Student: The target is a PPOX class F420-dependent oxidoreductase from a Chloroflexota bacterium: MQWHLLLLVFALLLSPSNLNGFDEPTPLEETMTGSHTPCAIRGKSQVIGRMTPFGIILDAEAVIVSWSRSTPMTTFPESHRDLLKAEVAMLATIGQDGYPQVTALWFLFDEDATLKLSLNSTRQKVKNLQAHPECTFFILDTANPYRTLEVRARAEIMPDADYAFAKKLGAKYGGADLSTNDRPGETRVVISLQPIKVNTWG

The starting nanobody, numbered sequentially, is: QVQLVESGGGLVRPGGSLRLSCAASGSILSFIAIGWYRQAPGKQRELVARITALGGTDYADSVKGRFTISRDNAKNAVYLQMNSLKPEDTAVYYCNAEPPEDSRDTYWGQGTQVTVSS

Here is the predicted structure of the unmutated complex.
């Protein structure tokens, strides 16, 4: 019984791909040249005032500061973008005991070029990401397992109280209704993966 | 809680056919995959066939060409058509469903007996 599950997980984990862990983070914000490091978040501003690195808004009225997170499509090399259409991926999170927890799950590469997950908020992966948002997302090509995509990322967790994202993800899977997996009183979150480094092989 | 109920097992002669059904109490679209496993006496449970939400299939080598897995989303059911049955196919057959958030927290039915003998 548990054997076949372990074999499936081991097959996913036994990729001979080189998983380089020491790549440096992508620099933040080019568009925020007047504001800065280190706490700056990538964003856009409308030019009717000035921005500061701390996001100071004053009421005013004349300054609109808009912070958005988006992932340029060039972050994912064209040679491996087809893998973003895969049925499942593996996600590694940092466990409470310091060891990675790695399991397969559903995902969506959404229209804003961001990798997103739908999870019940009671899952261990959600607890791991709340404590340590650093994670690794991984896909291999099952027809050529030396061809791989690894995304080192930082997770952002938002409520999905009306299940709007869960329905969008479900459309990838034939209209699946993820709410049927939730007990009364449980909540669901959307997790957006902000890439720090993307590594490809093959 | 999702419940899986298997049916369609029975006694059949070698060379015969059976069709197993796995009925889910909820939507089968909500799982990464649903599959059939079997366990013969004294043996470990083994994968027989598995179908994903998008229709991808996997088969054990021992059943390829003889067994076909299929799904009916409107009936929330998964079927295993078993043709050219052999005595070594004798086992309890279990339905299994893999949830989308963690493939390790699977759901099992109670099983249905298939016996192939003269």
């Amino acid at each position: 019984m548990q054997w076949h599950l372990l074999l499936l997980v081991f097959a996913l984990l036994l990729s001979p791909s080189n998983l380089n862990g020491f790549d440096e983070p992508t620099p933040l914000e080019e568009t925020m040249t007047g504001s800065h490091t280190p706490c700056a978040i990538r964003g856009k501003s409308q030019v009717i005032g000035r921005m500061t690195p701390f996001g100071i808004i004053l009421d005013a009225e004349a300054v609109i500061v808009s912070w958005s997170r988006s992932t340029p499509m060039t972050t994912f090399p064209e040679s491996h973008r087809d893998l973003l259409k895969a049925e499942v991926a593996m996600l590694a999170t940092i466990g409470q005991d310091g060891y990675p927890q790695v399991t397969a799950l559903w995902f969506l590469f959404d229209e804003d070029a961001t990798l997103k997950l739908s999870l019940n908020s009671t899952r261990q992966k959600v607890k791991n990401l709340q404590a340590h948002p650093e994670c690794t997302f991984f896909i291999l090509d099952t027809a050529n397992p030396y061809r791989t995509l690894e995304v080192r990322a930082r997770a952002e967790i938002m409520p999905d109280a009306d299940y709007a994202f869960a329905k969008k993800l479900g459309a990838k899977y034939g209209g699946a209704d993820l709410s049927t997996n939730d007990r009364p009183g449980e909540t669901r979150v959307v997790i957006s993966l902000q890439p720090i480094k993307v590594n490809t092989w093959g | 809680q999702v419940q899986l109920v298997e049916s369609g097992g029975g006694l059949v002669r070698p060379g015969g056919s059976l069709r197993l059904s796995c009925a889910a109490s909820g939507s089968i679209l909500s799982f990464i995959a649903i599959g059939w496993y079997r366990q013969a006496p004294g043996k470990q449970r083994e994968l027989v066939a598995r179908i994903t939400a998008l229709g991808g299939t996997d088969y054990a080598d021992s059943v390829k060409g003889r067994f076909t897995i299929s799904r009916d989303n409107a009936k929330n059911a998964v079927y295993l058509q078993m043709n050219s049955l052999k005595p070594e196919d004798t086992a309890v057959y279990y339905c299994n469903a893999e949830p989308p958030e963690d493939s390790r927290d699977t759901y099992w039915g109670q099983g249905t007996q298939v016996t192939v003998s003269s």

All structures and binding effects here are computational predictions, not experimental measurements.

What does p.Leu29Ser/p.Gly56Asn/p.Thr106Gln do to the nanobody?

Tutor: The combination is predicted to be beneficial and becomes the parent sequence. In CDR1, Leu29 rests against target Ala176, whereas the smaller Ser only grazes that area. In CDR2, Asn56 adds a hydrogen bond to target Glu87 that Gly cannot offer. CDR3 position 106 makes no steady contact either way. Binder Ser27, Phe31 and Pro99 also settle against target Thr180, Asn181 and Arg123, respectively. This variant alone cannot apportion the credit.

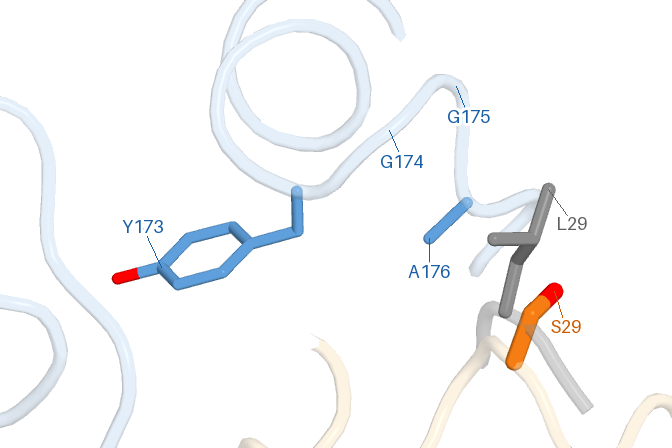
Binder p.Leu29Ser near target Tyr173 and Ala176, with the old side chain gray, the new one orange and target residues blue. Dashes in these pictures mark polar contacts in a single prediction; the text follows the consensus of the predictions, so the two can differ.

Student: What about p.Phe31Leu/p.Ile32Pro/p.Glu101Tyr?

Tutor: That is predicted to be strongly deleterious, with no reliable binding pose. In the parent sequence, Phe31 touches target Asn181, Ile32 lies against target Val88, Leu105 and Trp106, and Glu101 in CDR3 forms salt bridges with target Arg123 and Arg188. Losing that charge could be costly, as could constraining CDR1 with proline.

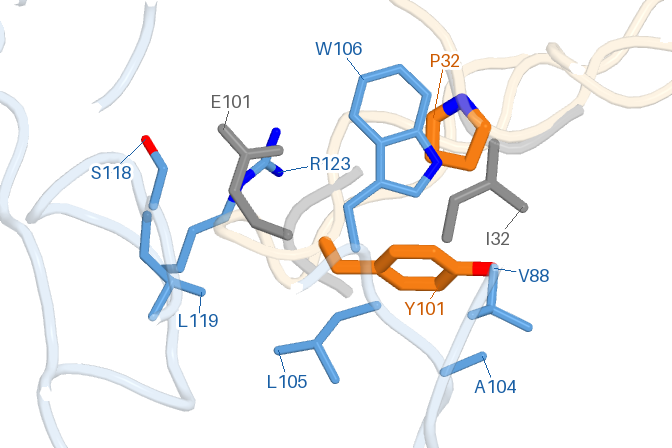
Binder p.Glu101Tyr and p.Ile32Pro laid onto the earlier pose, near target Val88, Trp106 and Arg123.

Student: How does p.Ser29Ile fare?

Tutor: It is predicted to be harmful, so Ser stays. Ile restores packing on target Ala176, but the contacts gained earlier by binder Ser27, Phe31 and Pro99 disappear. Bulk here may keep neighboring residues from seating well.

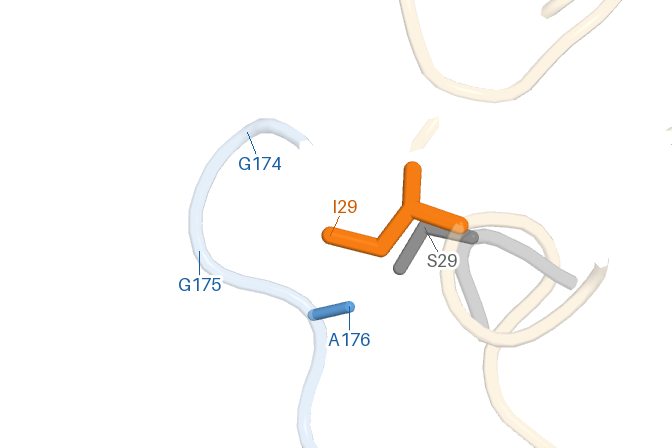
Binder p.Ser29Ile beside target Gly174, Gly175 and Ala176.

Student: And p.Ser27Asn, also in CDR1?

Tutor: This change is predicted to be neutral and is not kept. Both small polar side chains lean on target Thr180, and the amide finds no additional partner.

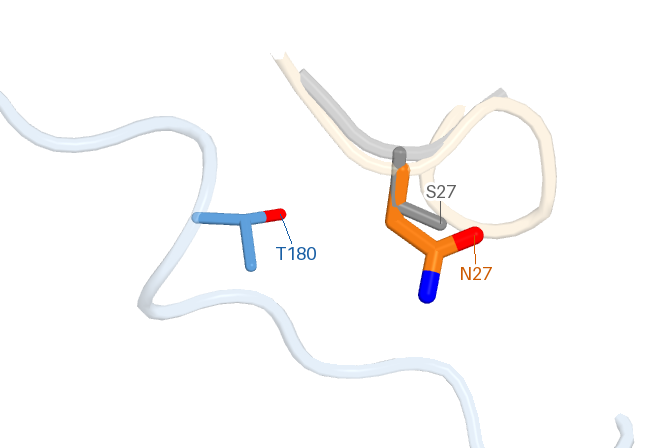
Binder p.Ser27Asn next to target Thr180.

Student: What happens with p.Leu54Ile/p.Glu101Phe/p.Arg104Gly?

Tutor: Together they are predicted to be very harmful, and the binder cannot be placed with confidence. Leu54 in CDR2 normally sits against target Glu87 and Tyr173, while Arg104 in CDR3 contacts target Gln101 and Thr103. Phe also cannot reproduce the salt bridges of binder Glu101. Any of the three could be responsible.

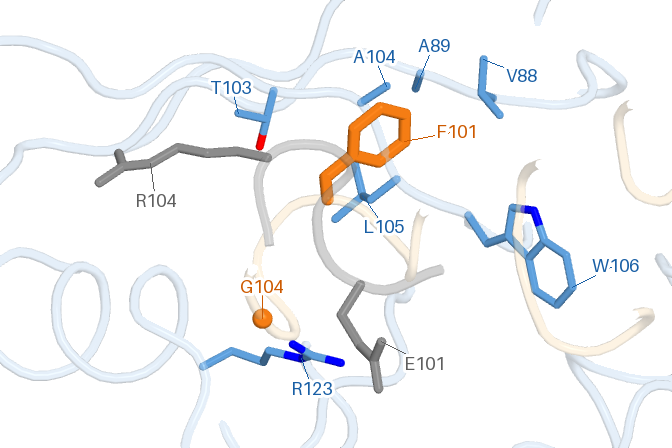
Binder p.Glu101Phe and p.Arg104Gly laid onto the earlier pose, near target Thr103, Trp106 and Arg123.

Student: What about p.Leu54Val alone?

Tutor: Even this conservative change is predicted to be severely deleterious, leaving no dependable pose. Besides its packing, Leu54 hydrogen-bonds through its backbone to target Glu87. Val is shorter and, like Ile, branches right beside the backbone, which might disturb that arrangement. Leucine's shape seems to matter beyond its hydrophobicity.

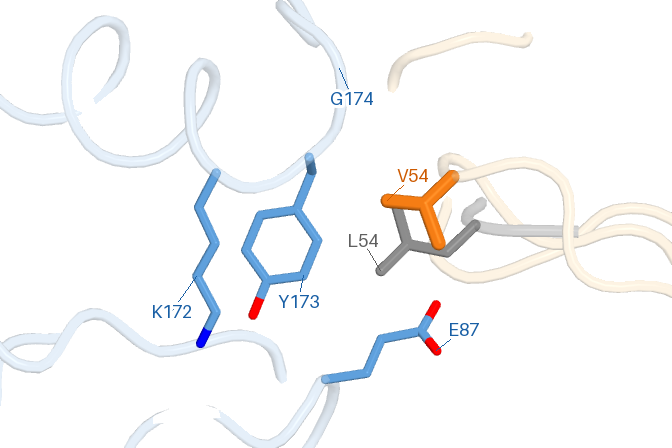
Binder p.Leu54Val near target Glu87, Lys172 and Tyr173.

Student: How does CDR3 respond to p.Pro100Ile/p.Glu101Tyr/p.Arg104Asn?

Tutor: The set is predicted to be highly deleterious, with no credible complex. Binder Pro100 ordinarily nestles against target Trp106 and Leu178 and shares a backbone hydrogen bond with that tryptophan. Its neighbors Glu101 and Arg104 change too, so the cause is unresolved. Losing the acid at 101 is a recurring suspect, though never an isolated one.

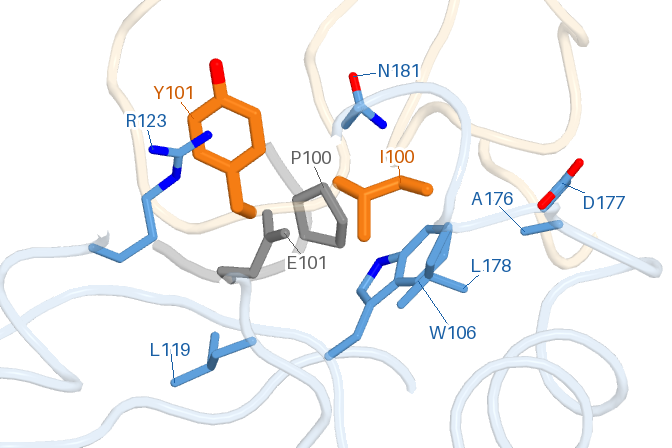
Binder p.Glu101Tyr and p.Pro100Ile near target Trp106, Arg123 and Leu178.

Student: What does p.Pro99Asp do in that loop?

Tutor: It is predicted to be helpful and joins the parent sequence. Pro merely touches target Arg123, whereas Asp forms a salt bridge with it. Binder Glu101 also gains a backbone hydrogen bond to target Lys125, and binder Thr52 packs against target Glu87. The charge pairing seems to outweigh the loss of CDR1 packing on target Leu105, Thr180 and Asn181.

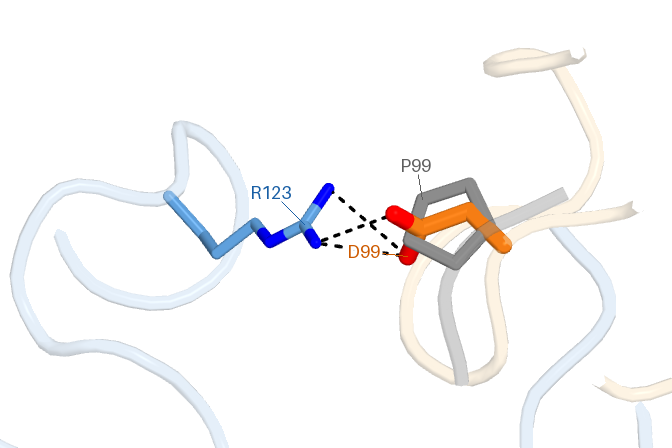
Binder p.Pro99Asp beside target Arg123.

Student: What about p.Ile32Trp?

Tutor: The larger side chain is predicted to be harmless, but Ile stays. Trp keeps the contacts with target Val88 and Trp106 and extends to Glu87. Meanwhile, binder Thr52 and Leu54 lose their hydrogen bonds to that glutamate, so gains and losses may cancel.

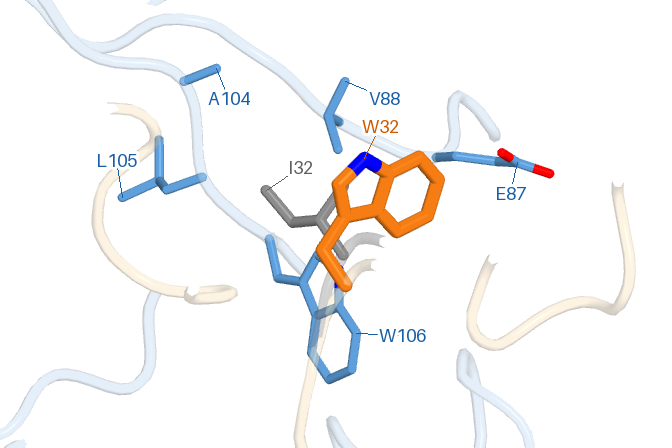
Binder p.Ile32Trp near target Glu87, Val88 and Trp106.

Student: And p.Ile32Leu?

Tutor: Leu is predicted to be neutral and is not adopted. It covers target Val88 and Trp106 just as Ile does, suggesting that this hydrophobic patch accepts several shapes.

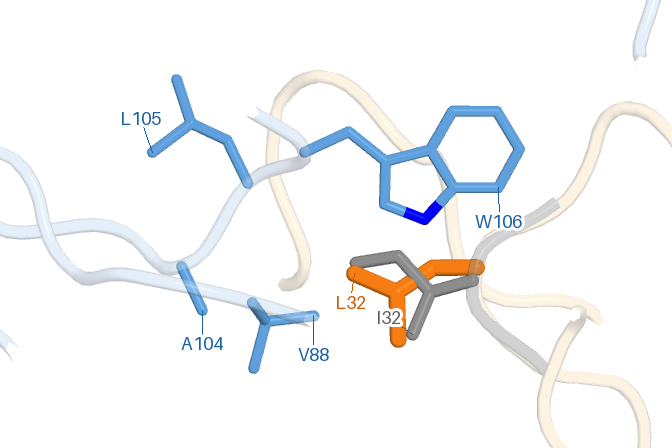
Binder p.Ile32Leu near target Val88, Leu105 and Trp106.

Student: How does p.Pro100Lys compare?

Tutor: It is predicted to be harmless, without earning a place in the parent sequence. Lys preserves the backbone bond to target Trp106 and the packing on Trp106 and Leu178, so the proline ring appears dispensable. It adds a hydrogen bond to the backbone of target Leu178 but brings positive charge near target Arg188, which may offset the gain.

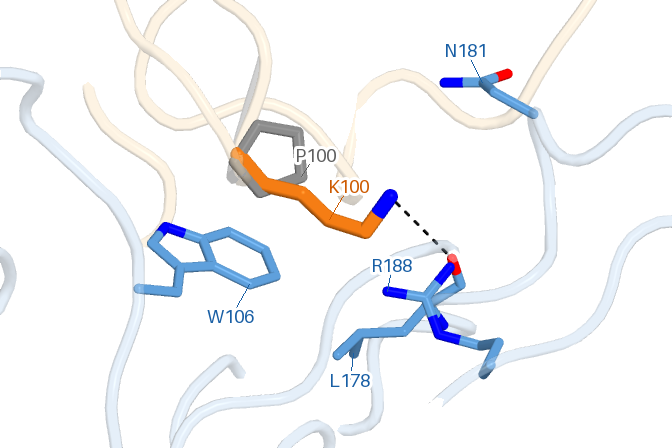
Binder p.Pro100Lys among target Trp106, Leu178, Asn181 and Arg188.

Student: What comes of p.Ile32Tyr/p.Pro100Tyr/p.Asp102Leu?

Tutor: This variant is predicted to be severely harmful, and no convincing pose emerges. Leu cannot replace the salt bridge from binder Asp102 to target Lys125. Two tyrosines also replace residues that both touch target Trp106, possibly crowding it. Since position 32 accepts Trp, size there alone is an unlikely explanation.

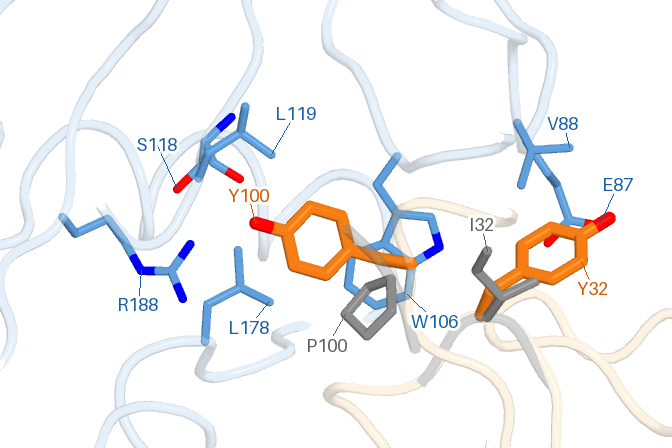
Binder p.Pro100Tyr and p.Ile32Tyr laid onto the earlier pose, near target Val88, Trp106 and Leu178.

Student: And p.Asp99Glu, which keeps the charge?

Tutor: It is predicted to be deleterious, so Asp remains. The salt bridge to target Arg123 survives, and binder Glu101 even adds contact with target Asn120. The contacts do not explain the drop; perhaps the longer, more flexible side chain costs more to hold in place.

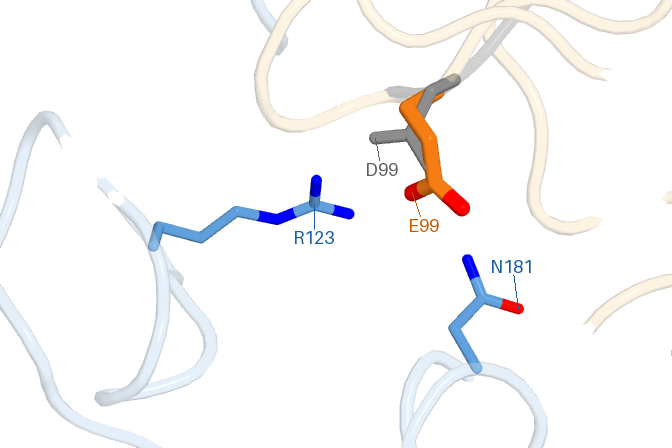
Binder p.Asp99Glu near target Arg123 and Asn181.

Student: What about p.Asn56Thr/p.Pro100Glu/p.Ser103Leu?

Tutor: These changes are predicted to be very harmful together, leaving the binding mode uncertain. In the parent sequence, Asn56 hydrogen-bonds to target Glu87, and Ser103 in CDR3 bonds to the backbone of target Ala104 through both its own backbone and its hydroxyl. Leu lacks that hydroxyl, Thr may not reach Glu87, and Glu100 adds charge where Pro meets hydrophobic side chains. Their effects cannot be separated.

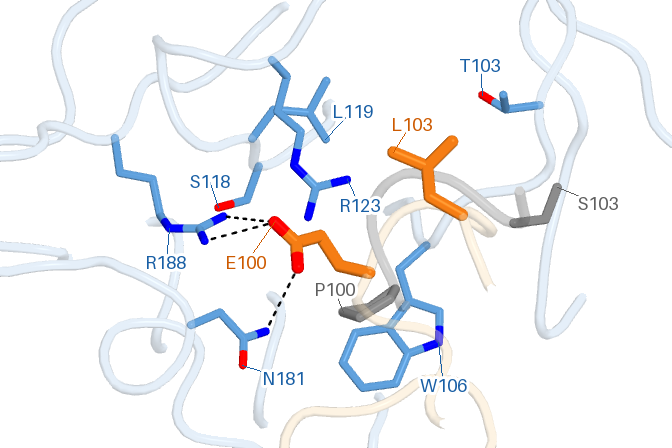
Binder p.Pro100Glu and p.Ser103Leu near target Thr103, Trp106 and Arg123.

Student: How does p.Ser27Tyr/p.Asp99Tyr/p.Pro100Ile turn out?

Tutor: It is predicted to be strongly deleterious, with no trustworthy placement on the target. Binder Ser27 only brushes target Thr180, but Tyr99 gives up the salt bridge to target Arg123, and Ile100 alters the residue lying against target Trp106. Lost charge and added bulk are both plausible causes.

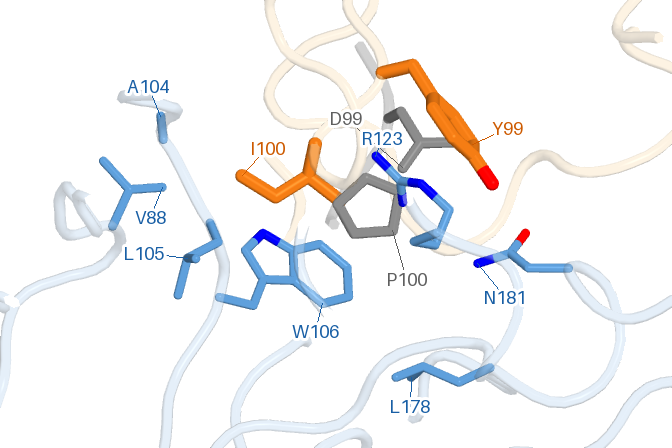
Binder p.Pro100Ile and p.Asp99Tyr near target Trp106, Arg123 and Leu178.

Student: What does p.Ser29Ala do?

Tutor: Ala is predicted to be neutral, and Ser is retained. Both make only glancing contact with target Trp106, Tyr173 and Ala176. Given the result with Ile, smallness probably matters more here than the hydroxyl.

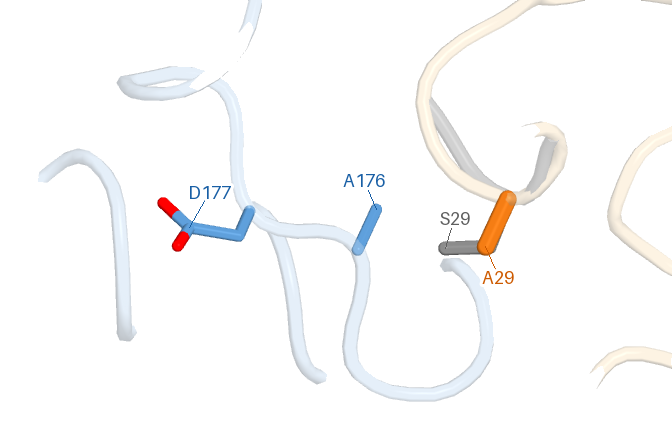
Binder p.Ser29Ala beside target Ala176 and Asp177.

Student: And its neighbor, with p.Ser30Asn?

Tutor: That change is predicted to be beneficial and is carried forward. Ser30 hydrogen-bonds to the backbone of target Asp177 and, through its own backbone, to target Asn181. Asn keeps the Asp177 bond, forms side-chain bonds with target Thr180 and Asn181, and packs against the latter. Its longer amide can both donate and accept hydrogen bonds, which likely suits this polar stretch. Binder Glu101 also gains contact with target Leu178.

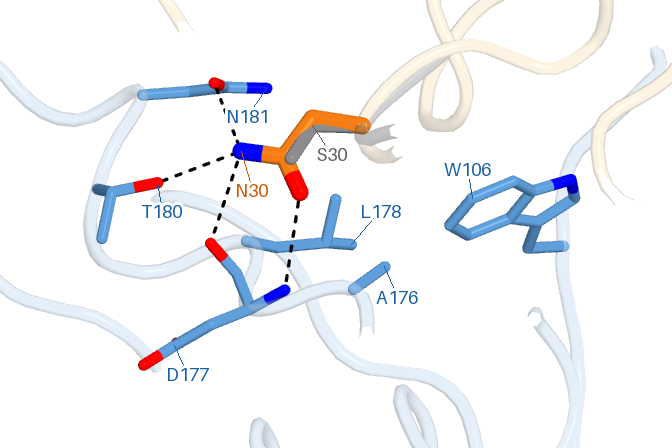
Binder p.Ser30Asn near target Asp177, Thr180 and Asn181.

Student: Which design is best overall?

Tutor: The one carrying p.Leu29Ser/p.Ser30Asn/p.Gly56Asn/p.Pro99Asp/p.Thr106Gln is predicted to be far better than the start, with a confidently modelled interface: QVQLVESGGGLVRPGGSLRLSCAASGSISNFIAIGWYRQAPGKQRELVARITALGNTDYADSVKGRFTISRDNAKNAVYLQMNSLKPEDTAVYYCNAEDPEDSRDQYWGQGTQVTVSS

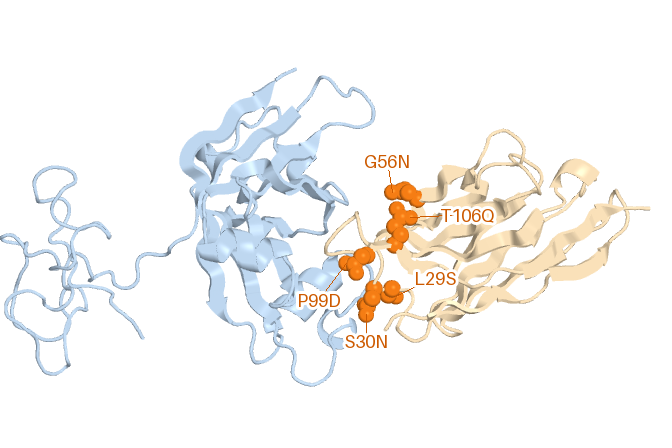
The whole final complex, with the target pale blue, the binder pale orange and side chains that differ from the start as orange spheres.

Student: What does this target want from a binder?

Tutor: The predictions favor an acidic CDR3 facing the target's basic residues. Binder Asp99 and Asp105 pair with Arg123, Glu101 with Arg123 and Arg188, and Asp102 with Lys125. At 99, Asp is preferred to both Glu and Pro. Binder positions 100 and 103 add backbone hydrogen bonds to target Trp106 and Ala104, with Pro or Lys acceptable at 100.

In CDR1, they favor a small residue at 29, Asn at 30 for target Thr180 and Asn181, and a hydrophobic side chain at 32 over target Val88 and Trp106. In CDR2, they favor Leu54 against target Glu87 and Tyr173, with polar Thr52 and Asn56 bonding to that glutamate.

The clearest things to avoid are Val at 54 and Ile at 29. Trading the CDR3 acids for aromatic or hydrophobic residues also looks risky, although that evidence comes entirely from variants with several changes.